# Shaping a nanobody against NusB

The target is NusB from Erysipelothrix sp., a bacterial transcription antitermination factor. The site is mostly helical, with adjoining loops, and mixes aromatic and aliphatic side chains with charged ones. The binder is a 116-residue nanobody.

Target sequence: MIRQNERENAMIYLYQMLVKAEAKIEDILGDDGLLSDDFSGVIDNVLENIRNYRTLLDQQLIDWTFERLGFIEQAILLLALAEQKVLDTPKSVIIDEAIILSKKFSDEDSYKLVNATLDKVIQ

Starting nanobody: EVQLVESGGGLVQAGGSLGLSCSASGLTDSSYDMGWYRQAPGKQREFVARILKKGISFYADTVKGRFTISRDNAKNTVYLQMNSLKPEDTAVYYCSSVRTPEDEYWGQGTLVTVSS

Co-folded model of the target and the binder:
Amino acid sequence: MIRQNERENAMIYLYQMLVKAEAKIEDILGDDGLLSDDFSGVIDNVLENIRNYRTLLDQQLIDWTFERLGFIEQAILLLALAEQKVLDTPKSVIIDEAIILSKKFSDEDSYKLVNATLDKVIQ
Amino acid sequence: EVQLVESGGGLVQAGGSLGLSCSASGLTDSSYDMGWYRQAPGKQREFVARILKKGISFYADTVKGRFTISRDNAKNTVYLQMNSLKPEDTAVYYCSSVRTPEDEYWGQGTLVTVSS
Repeated sequence: MIRQNERENAMIYLYQMLVKAEAKIEDILGDDGLLSDDFSGVIDNVLENIRNYRTLLDQQLIDWTFERLGFIEQAILLLALAEQKVLDTPKSVIIDEAIILSKKFSDEDSYKLVNATLDKVIQ
Repeated sequence: EVQLVESGGGLVQAGGSLGLSCSASGLTDSSYDMGWYRQAPGKQREFVARILKKGISFYADTVKGRFTISRDNAKNTVYLQMNSLKPEDTAVYYCSSVRTPEDEYWGQGTLVTVSS
């Protein structure tokens, strides 16, 4: 039910919402990229709680604010927080998967910020 | 300073094709996503297509299947191939480059006119 591809698709959807692109999820993800009920719930949780998540992340970022992160990093962090709340995925799995996404979609060194931030904010 | 320069706009008959390009200068080695927006007279600017540095692309419903976005990372250039053009595609097309809210850049636009 929960798959690495589903996390990737959810992250891409959140990225599009953050950048304010007006594309439908099925147009972004295609037929094989549809989200499961679990990750559709994770997306809904992000959208409903985005302000609270930004505040939490801001508290853990020294000398930075969430809004100054790249949009890919923003999407990864929001997804990780929501997955923990909605699916109760173990911290180590959340962090490992977030690092994989960061290495695939962002700059080579961005995973260091992602790792450090999630290590602090996820219980 | 970052500059985005569009080219390739012009007048084209309905059903025709047109290729746009956008050259970026001043971008660092950051992961910048690039895209195209358009604004028709009297309308708000609307999303057309976006391509991530890693090559994943997205399209608005109104252009899917007709437009193709691509990029050449070595040249910091993004392209928009527009096929099967319709009069409603008439607009000023803007190139964009974005990584963070503080690093969002826009070109001056290039006019595409599709005659019926």

Numbering runs sequentially along each chain, without an antibody scheme. Every structure and binding effect here is a model's plausible guess, and none has been measured. Each step modifies the working design, the best one so far.

## CDR2, CDR1 and the neighborhood of NusB's Phe105

The binder's Leu52, in CDR2, rests against NusB's Tyr15 and Phe105. With L52V, is binding tightened or loosened? Loosened, by the look of the prediction. Valine only grazes Tyr15 and no longer reaches Phe105, so it is probably too short for this spot. Leucine stays.

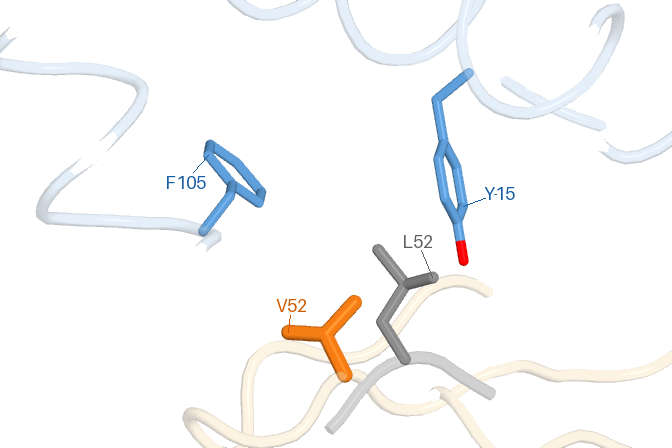
L52V beside NusB's Tyr15 and Phe105, with the old side chain gray, the new one orange and target residues blue. Here and below, any dashes link polar atoms that lie close in one sampled model; the text goes by what most predictions agree on, which may be fewer bonds.

In CDR1, Ser30 has no steady partner and Ser31 just brushes NusB's Asp107. Does S30T+S31N make the binder stick better? No, predicted binding stays roughly where it was. Asn31 hydrogen-bonds to Asp107 and lies against it, while Thr30 remains unengaged. An exposed hydrogen bond may gain little over one to water. Neither replacement is kept.

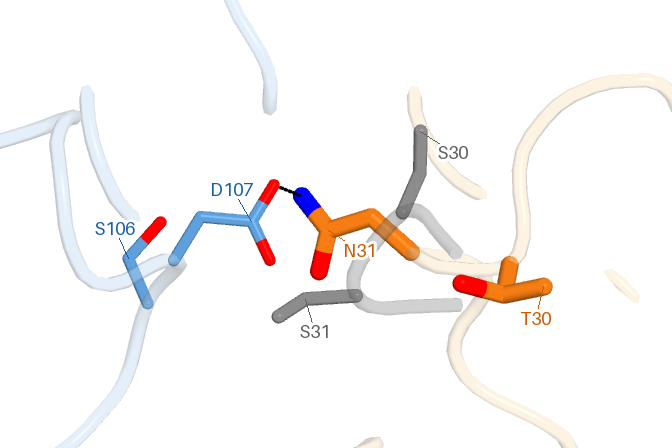
S30T+S31N near NusB's Ser106 and Asp107.

Would L52F+P101L bind more weakly or more strongly? It changes both the leucine on NusB's Tyr15 and Phe105 and the CDR3 proline on its Glu67 and Phe71. More weakly, the model suggests. It cannot place this binder reliably, leaving no contacts to interpret, and either replacement could be responsible. The pair is dropped.

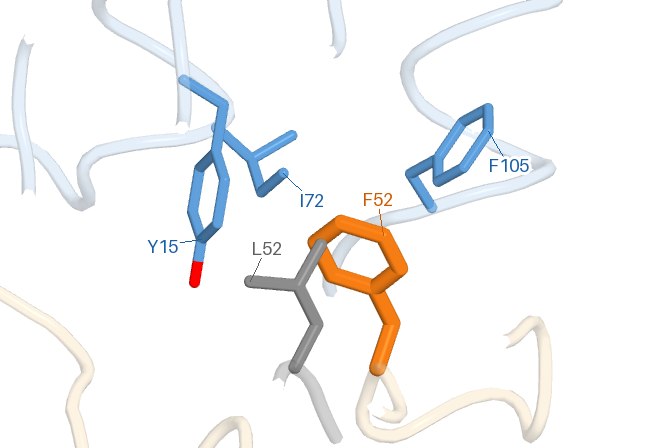
L52F with NusB's Tyr15, Ile72 and Phe105.

Does S31N alone, at the serine skimming NusB's Asp107, tighten or loosen the grip? Seemingly neither, as modelled. The asparagine lies against Asp107 and this time hydrogen-bonds to the target's Ser106. The change of partner suggests that neither bond matters much, and serine remains.

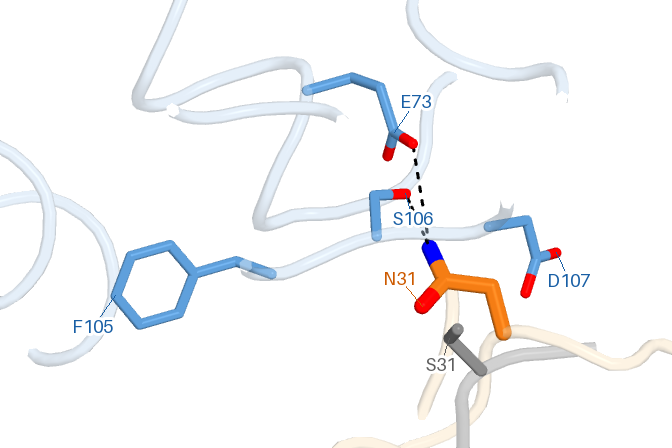
S31N with NusB's Glu73, Phe105, Ser106 and Asp107.

Does S31Y, putting a ring in place of that light touch on Asp107, help the binder hold on? No, computed binding is about the same. Tyrosine settles against the aspartate, a charged partner that presumably offers a ring little reward. The starting sequence is still the working design.

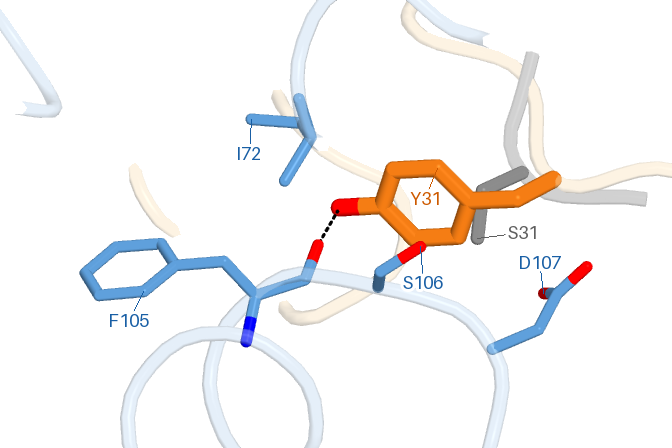
S31Y with NusB's Ile72, Phe105, Ser106 and Asp107.

Leu52 still sits on NusB's Tyr15 and Phe105, while Tyr59, also in CDR2, makes no lasting contact. Would L52F+Y59W be the weaker or the stronger binder? Stronger, most likely, according to the model, and it becomes the working design.

Phe52 reaches the target's Ile12 and Ile72 as well as both aromatic rings, whereas Trp59 only grazes Asp27 and Ile28. Fuller packing of a hydrophobic patch is an appealing explanation, though this step cannot divide the credit. It also casts suspicion on P101L in the earlier pairing.

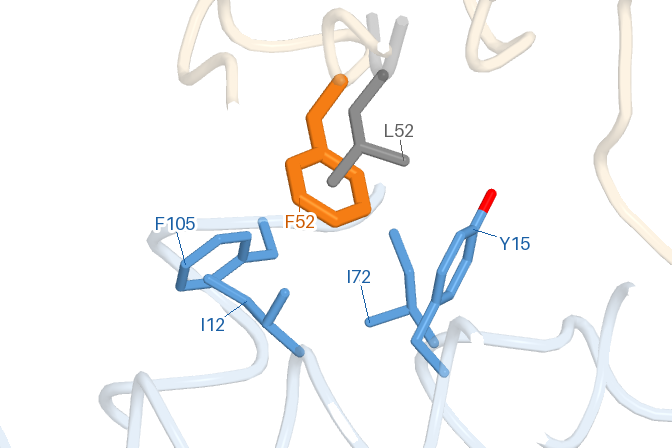
L52F among NusB's Ile12, Tyr15, Ile72 and Phe105.

## CDR3 along NusB's Glu67 to Phe71

The binder's Thr100 lies on the target's Leu69 and Gly70. With T100N, does binding tighten or loosen? It tightens, by the look of the model, and Asn100 joins the working design. Asparagine makes only faint contact along the stretch from Glu67 to Phe71, which does not explain the gain.

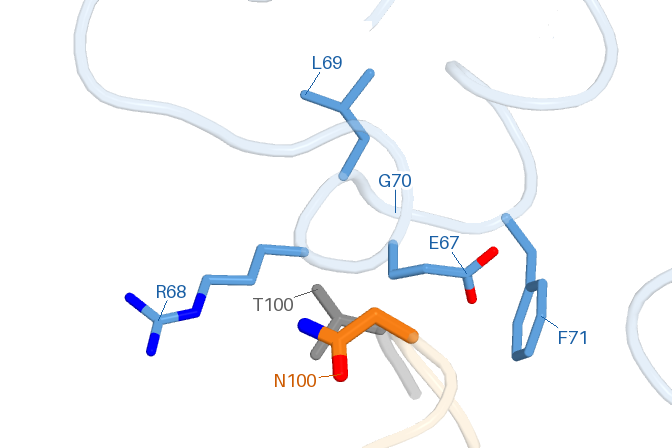
T100N alongside NusB's Glu67, Arg68, Leu69, Gly70 and Phe71.

## Around NusB's Tyr15 and Lys104

In CDR2, Lys54 hydrogen-bonds to the backbone of NusB's Lys103 and Ser106 and leans on Lys104 and Phe105. The binder's Phe58 covers Ile12 and Gln16. Does K54S+F58M improve the hold? No, predicted binding is far worse, and the pair is discarded.

Ser54 retains only the Lys104 contact, and neighboring Lys53 loses its salt bridge to the target's Asp107. Met58 keeps the old partners and adds Ile28. Losing the lysine's reach looks like the main cost, although neither replacement is tested alone.

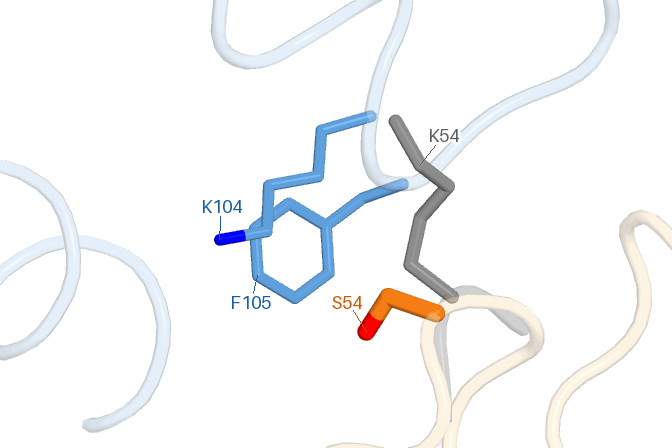
K54S near NusB's Lys104 and Phe105, with the old binder laid onto the new pose.

Asp33, in CDR1, touches NusB's Tyr15 and hydrogen-bonds to it. Would D33N bind more weakly or more strongly? Much more weakly, the model expects, and no dependable pose emerges. Asparagine has nearly the same shape, so the charge probably matters: a carboxylate is a stronger acceptor for a tyrosine hydroxyl. Aspartate stays.

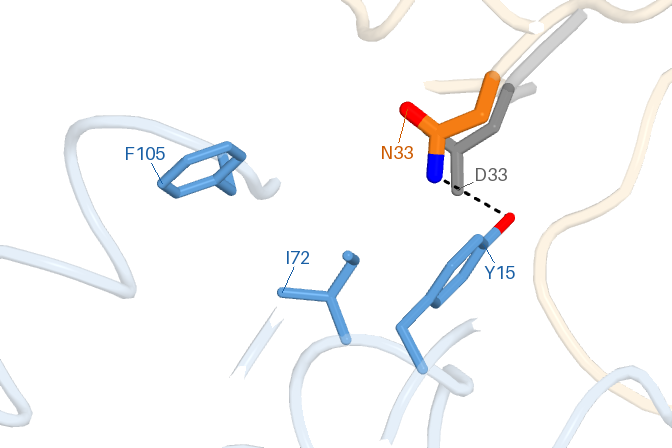
D33N with NusB's Tyr15, Ile72 and Phe105.

Arg50, in CDR2, lies against the target's Tyr15 and hydrogen-bonds to Gln16. Is binding tighter or looser with R50W? Apparently neither, in the prediction. Tryptophan also covers Tyr15 and bonds to it in place of Gln16. Both side chains offer a flat face and a hydrogen-bond donor, which may make this an even trade. Arginine is retained.

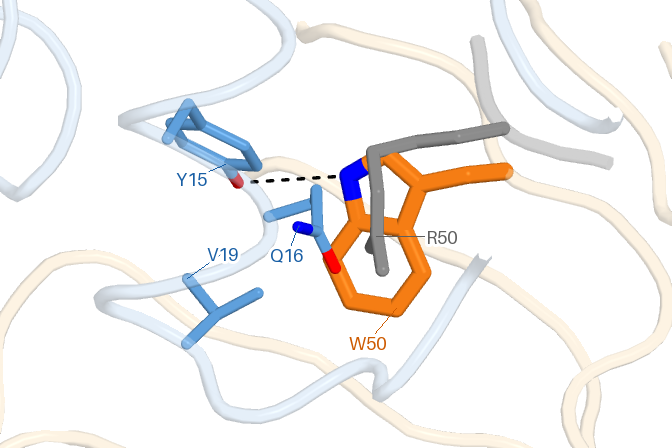
R50W with NusB's Tyr15, Gln16 and Val19.

The binder's Phe52 spans NusB's Ile12, Tyr15, Ile72 and Phe105, and its Pro101 meets Glu67 and Phe71. Does F52M+P101A stick better? No, modelled binding falls sharply, so both residues stay as they were.

Met52 keeps only Tyr15 and Ile72, and Ala101 scarcely reaches Phe71. The whole binder shifts, breaking the bonds from its Lys53 to Asp107 and from its Lys54 to Ser106. Thinner packing at either position, or both, could have unseated it.

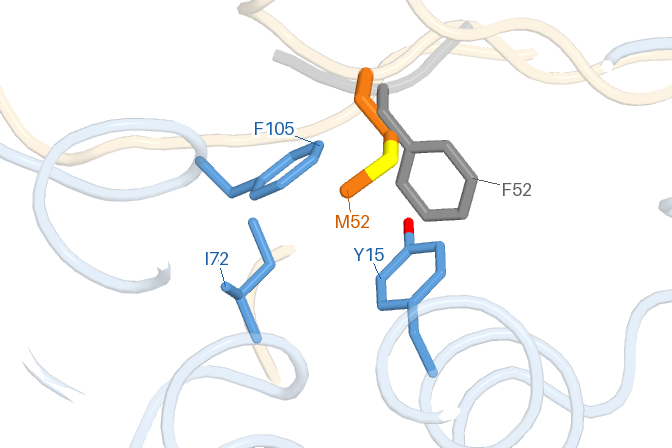
F52M with NusB's Tyr15, Ile72 and Phe105, the old binder laid onto the new pose.

Would D33Y, replacing the aspartate bonded to NusB's Tyr15, weaken or strengthen binding? Weaken it greatly, the model predicts, again without a trustworthy pose. Like asparagine, tyrosine lacks the carboxylate, and its bulk may add crowding. It is not kept.

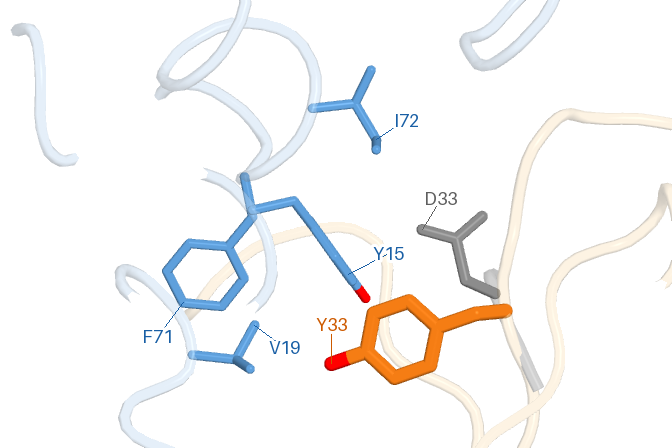
D33Y with NusB's Tyr15, Val19, Phe71 and Ile72.

F52E exchanges the ring nestled among NusB's Ile12, Tyr15, Ile72 and Phe105 for glutamate. Is binding tightened or loosened? Greatly loosened, going by the prediction, with no convincing placement of the binder. Burying a charge among hydrophobic side chains is probably too costly, and phenylalanine stays.

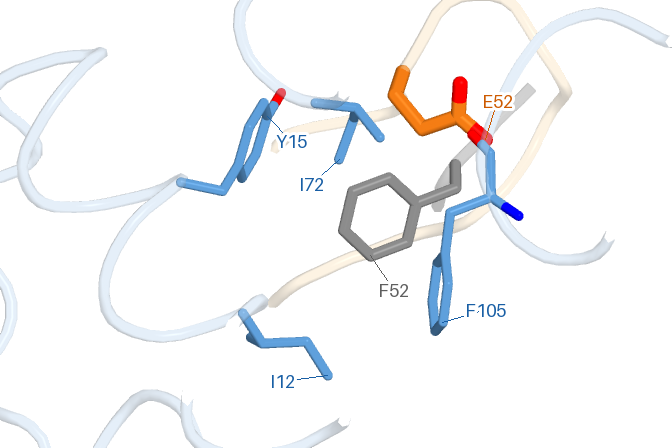
F52E among NusB's Ile12, Tyr15, Ile72 and Phe105.

Does F58I, at the CDR2 ring covering NusB's Ile12 and Gln16, make the binder stick better? Yes, predicted binding improves, and Ile58 is carried forward. Isoleucine touches the same residues. A compact, branched side chain may fit more comfortably, but the contacts alone do not show why.

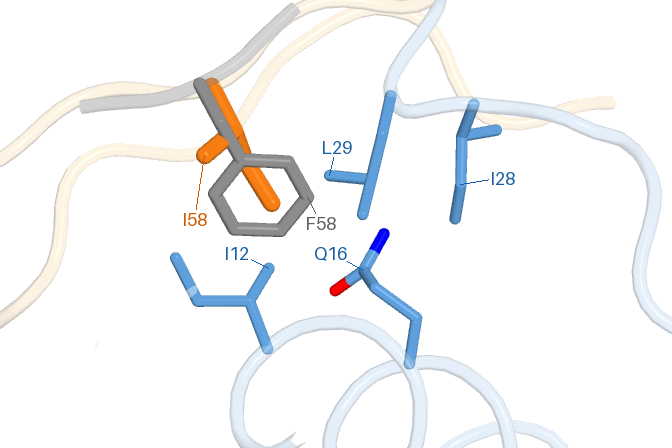
F58I with NusB's Ile12, Gln16, Ile28 and Leu29.

## CDR1 and CDR3, facing NusB's Asp107 and Phe71

In the working design, Ser31 now hydrogen-bonds to NusB's Asp107, and Pro101 still rests on Glu67 and Phe71. Would S31R+P101S bind more weakly or more strongly? Probably neither, as the two are computed to be roughly equal.

Arg31 lies against Asp107 without a salt bridge, and Ser101 only skims the proline's partners. Unless the effects cancel, proline is not essential here. Neither replacement is adopted.

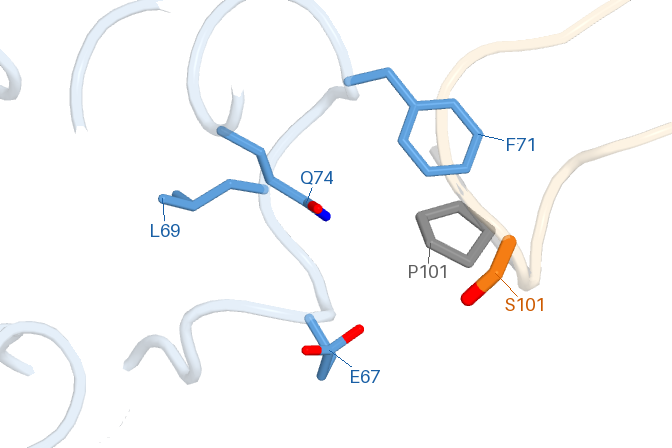
P101S with NusB's Glu67, Leu69, Phe71 and Gln74.

S31H+R99Y changes the serine bonded to NusB's Asp107 and a CDR3 arginine whose backbone hydrogen-bonds to that of Phe71. Does the grip tighten or loosen? Seemingly neither, in the model, so the working design stands.

His31 makes only slight contact with Asp107. Tyr99 rests on the target's Gly70 and preserves the backbone bond, which may explain why such a different side chain is tolerated.

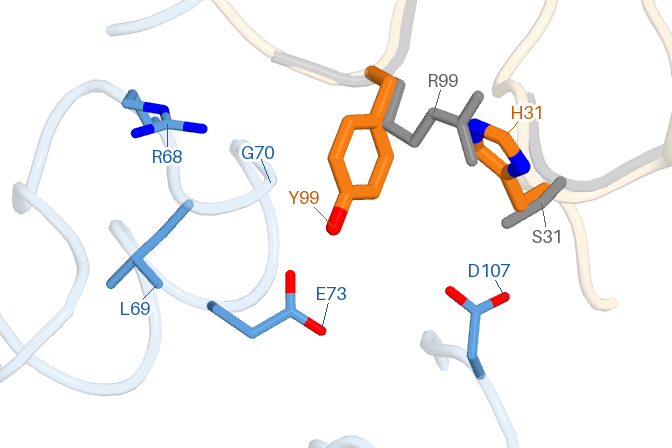
S31H+R99Y with NusB's Arg68, Leu69, Gly70, Glu73 and Asp107.

## What NusB asks of a binder

The best design overall carries L52F+F58I+Y59W+T100N. It is predicted to bind far better than the starting nanobody, with a confidently modelled interface.

Final nanobody: EVQLVESGGGLVQAGGSLGLSCSASGLTDSSYDMGWYRQAPGKQREFVARIFKKGISIWADTVKGRFTISRDNAKNTVYLQMNSLKPEDTAVYYCSSVRNPEDEYWGQGTLVTVSS

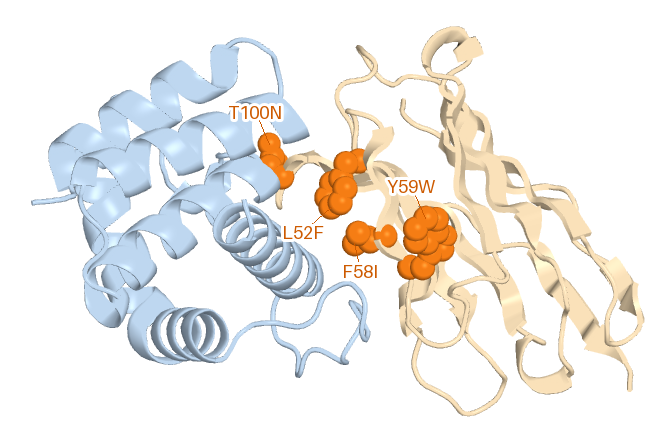
The final complex, with NusB pale blue, the binder pale orange and side chains that differ from the start as orange spheres.

The predictions favor a large hydrophobic ring at binder position 52, against NusB's Tyr15, Ile72 and Phe105, and an aspartate at 33 to bond with Tyr15. They favor isoleucine at 58, over Ile12 and Gln16, and, more tentatively, keeping Lys54 to reach the target's backbone at Lys103 and Ser106.

In CDR3, the modelled interface relies on a backbone bond from position 99 to NusB's Phe71. Asparagine is preferred to threonine at 100, although neither it nor Trp59 holds a steady contact in the final complex. Position 50 accepts arginine or tryptophan, and position 31 takes varied side chains with little apparent effect.

The predictions argue against shrinking or charging position 52 and against giving up the carboxylate at 33. Leucine and alanine at 101 are also suspect, though each appears only alongside another replacement.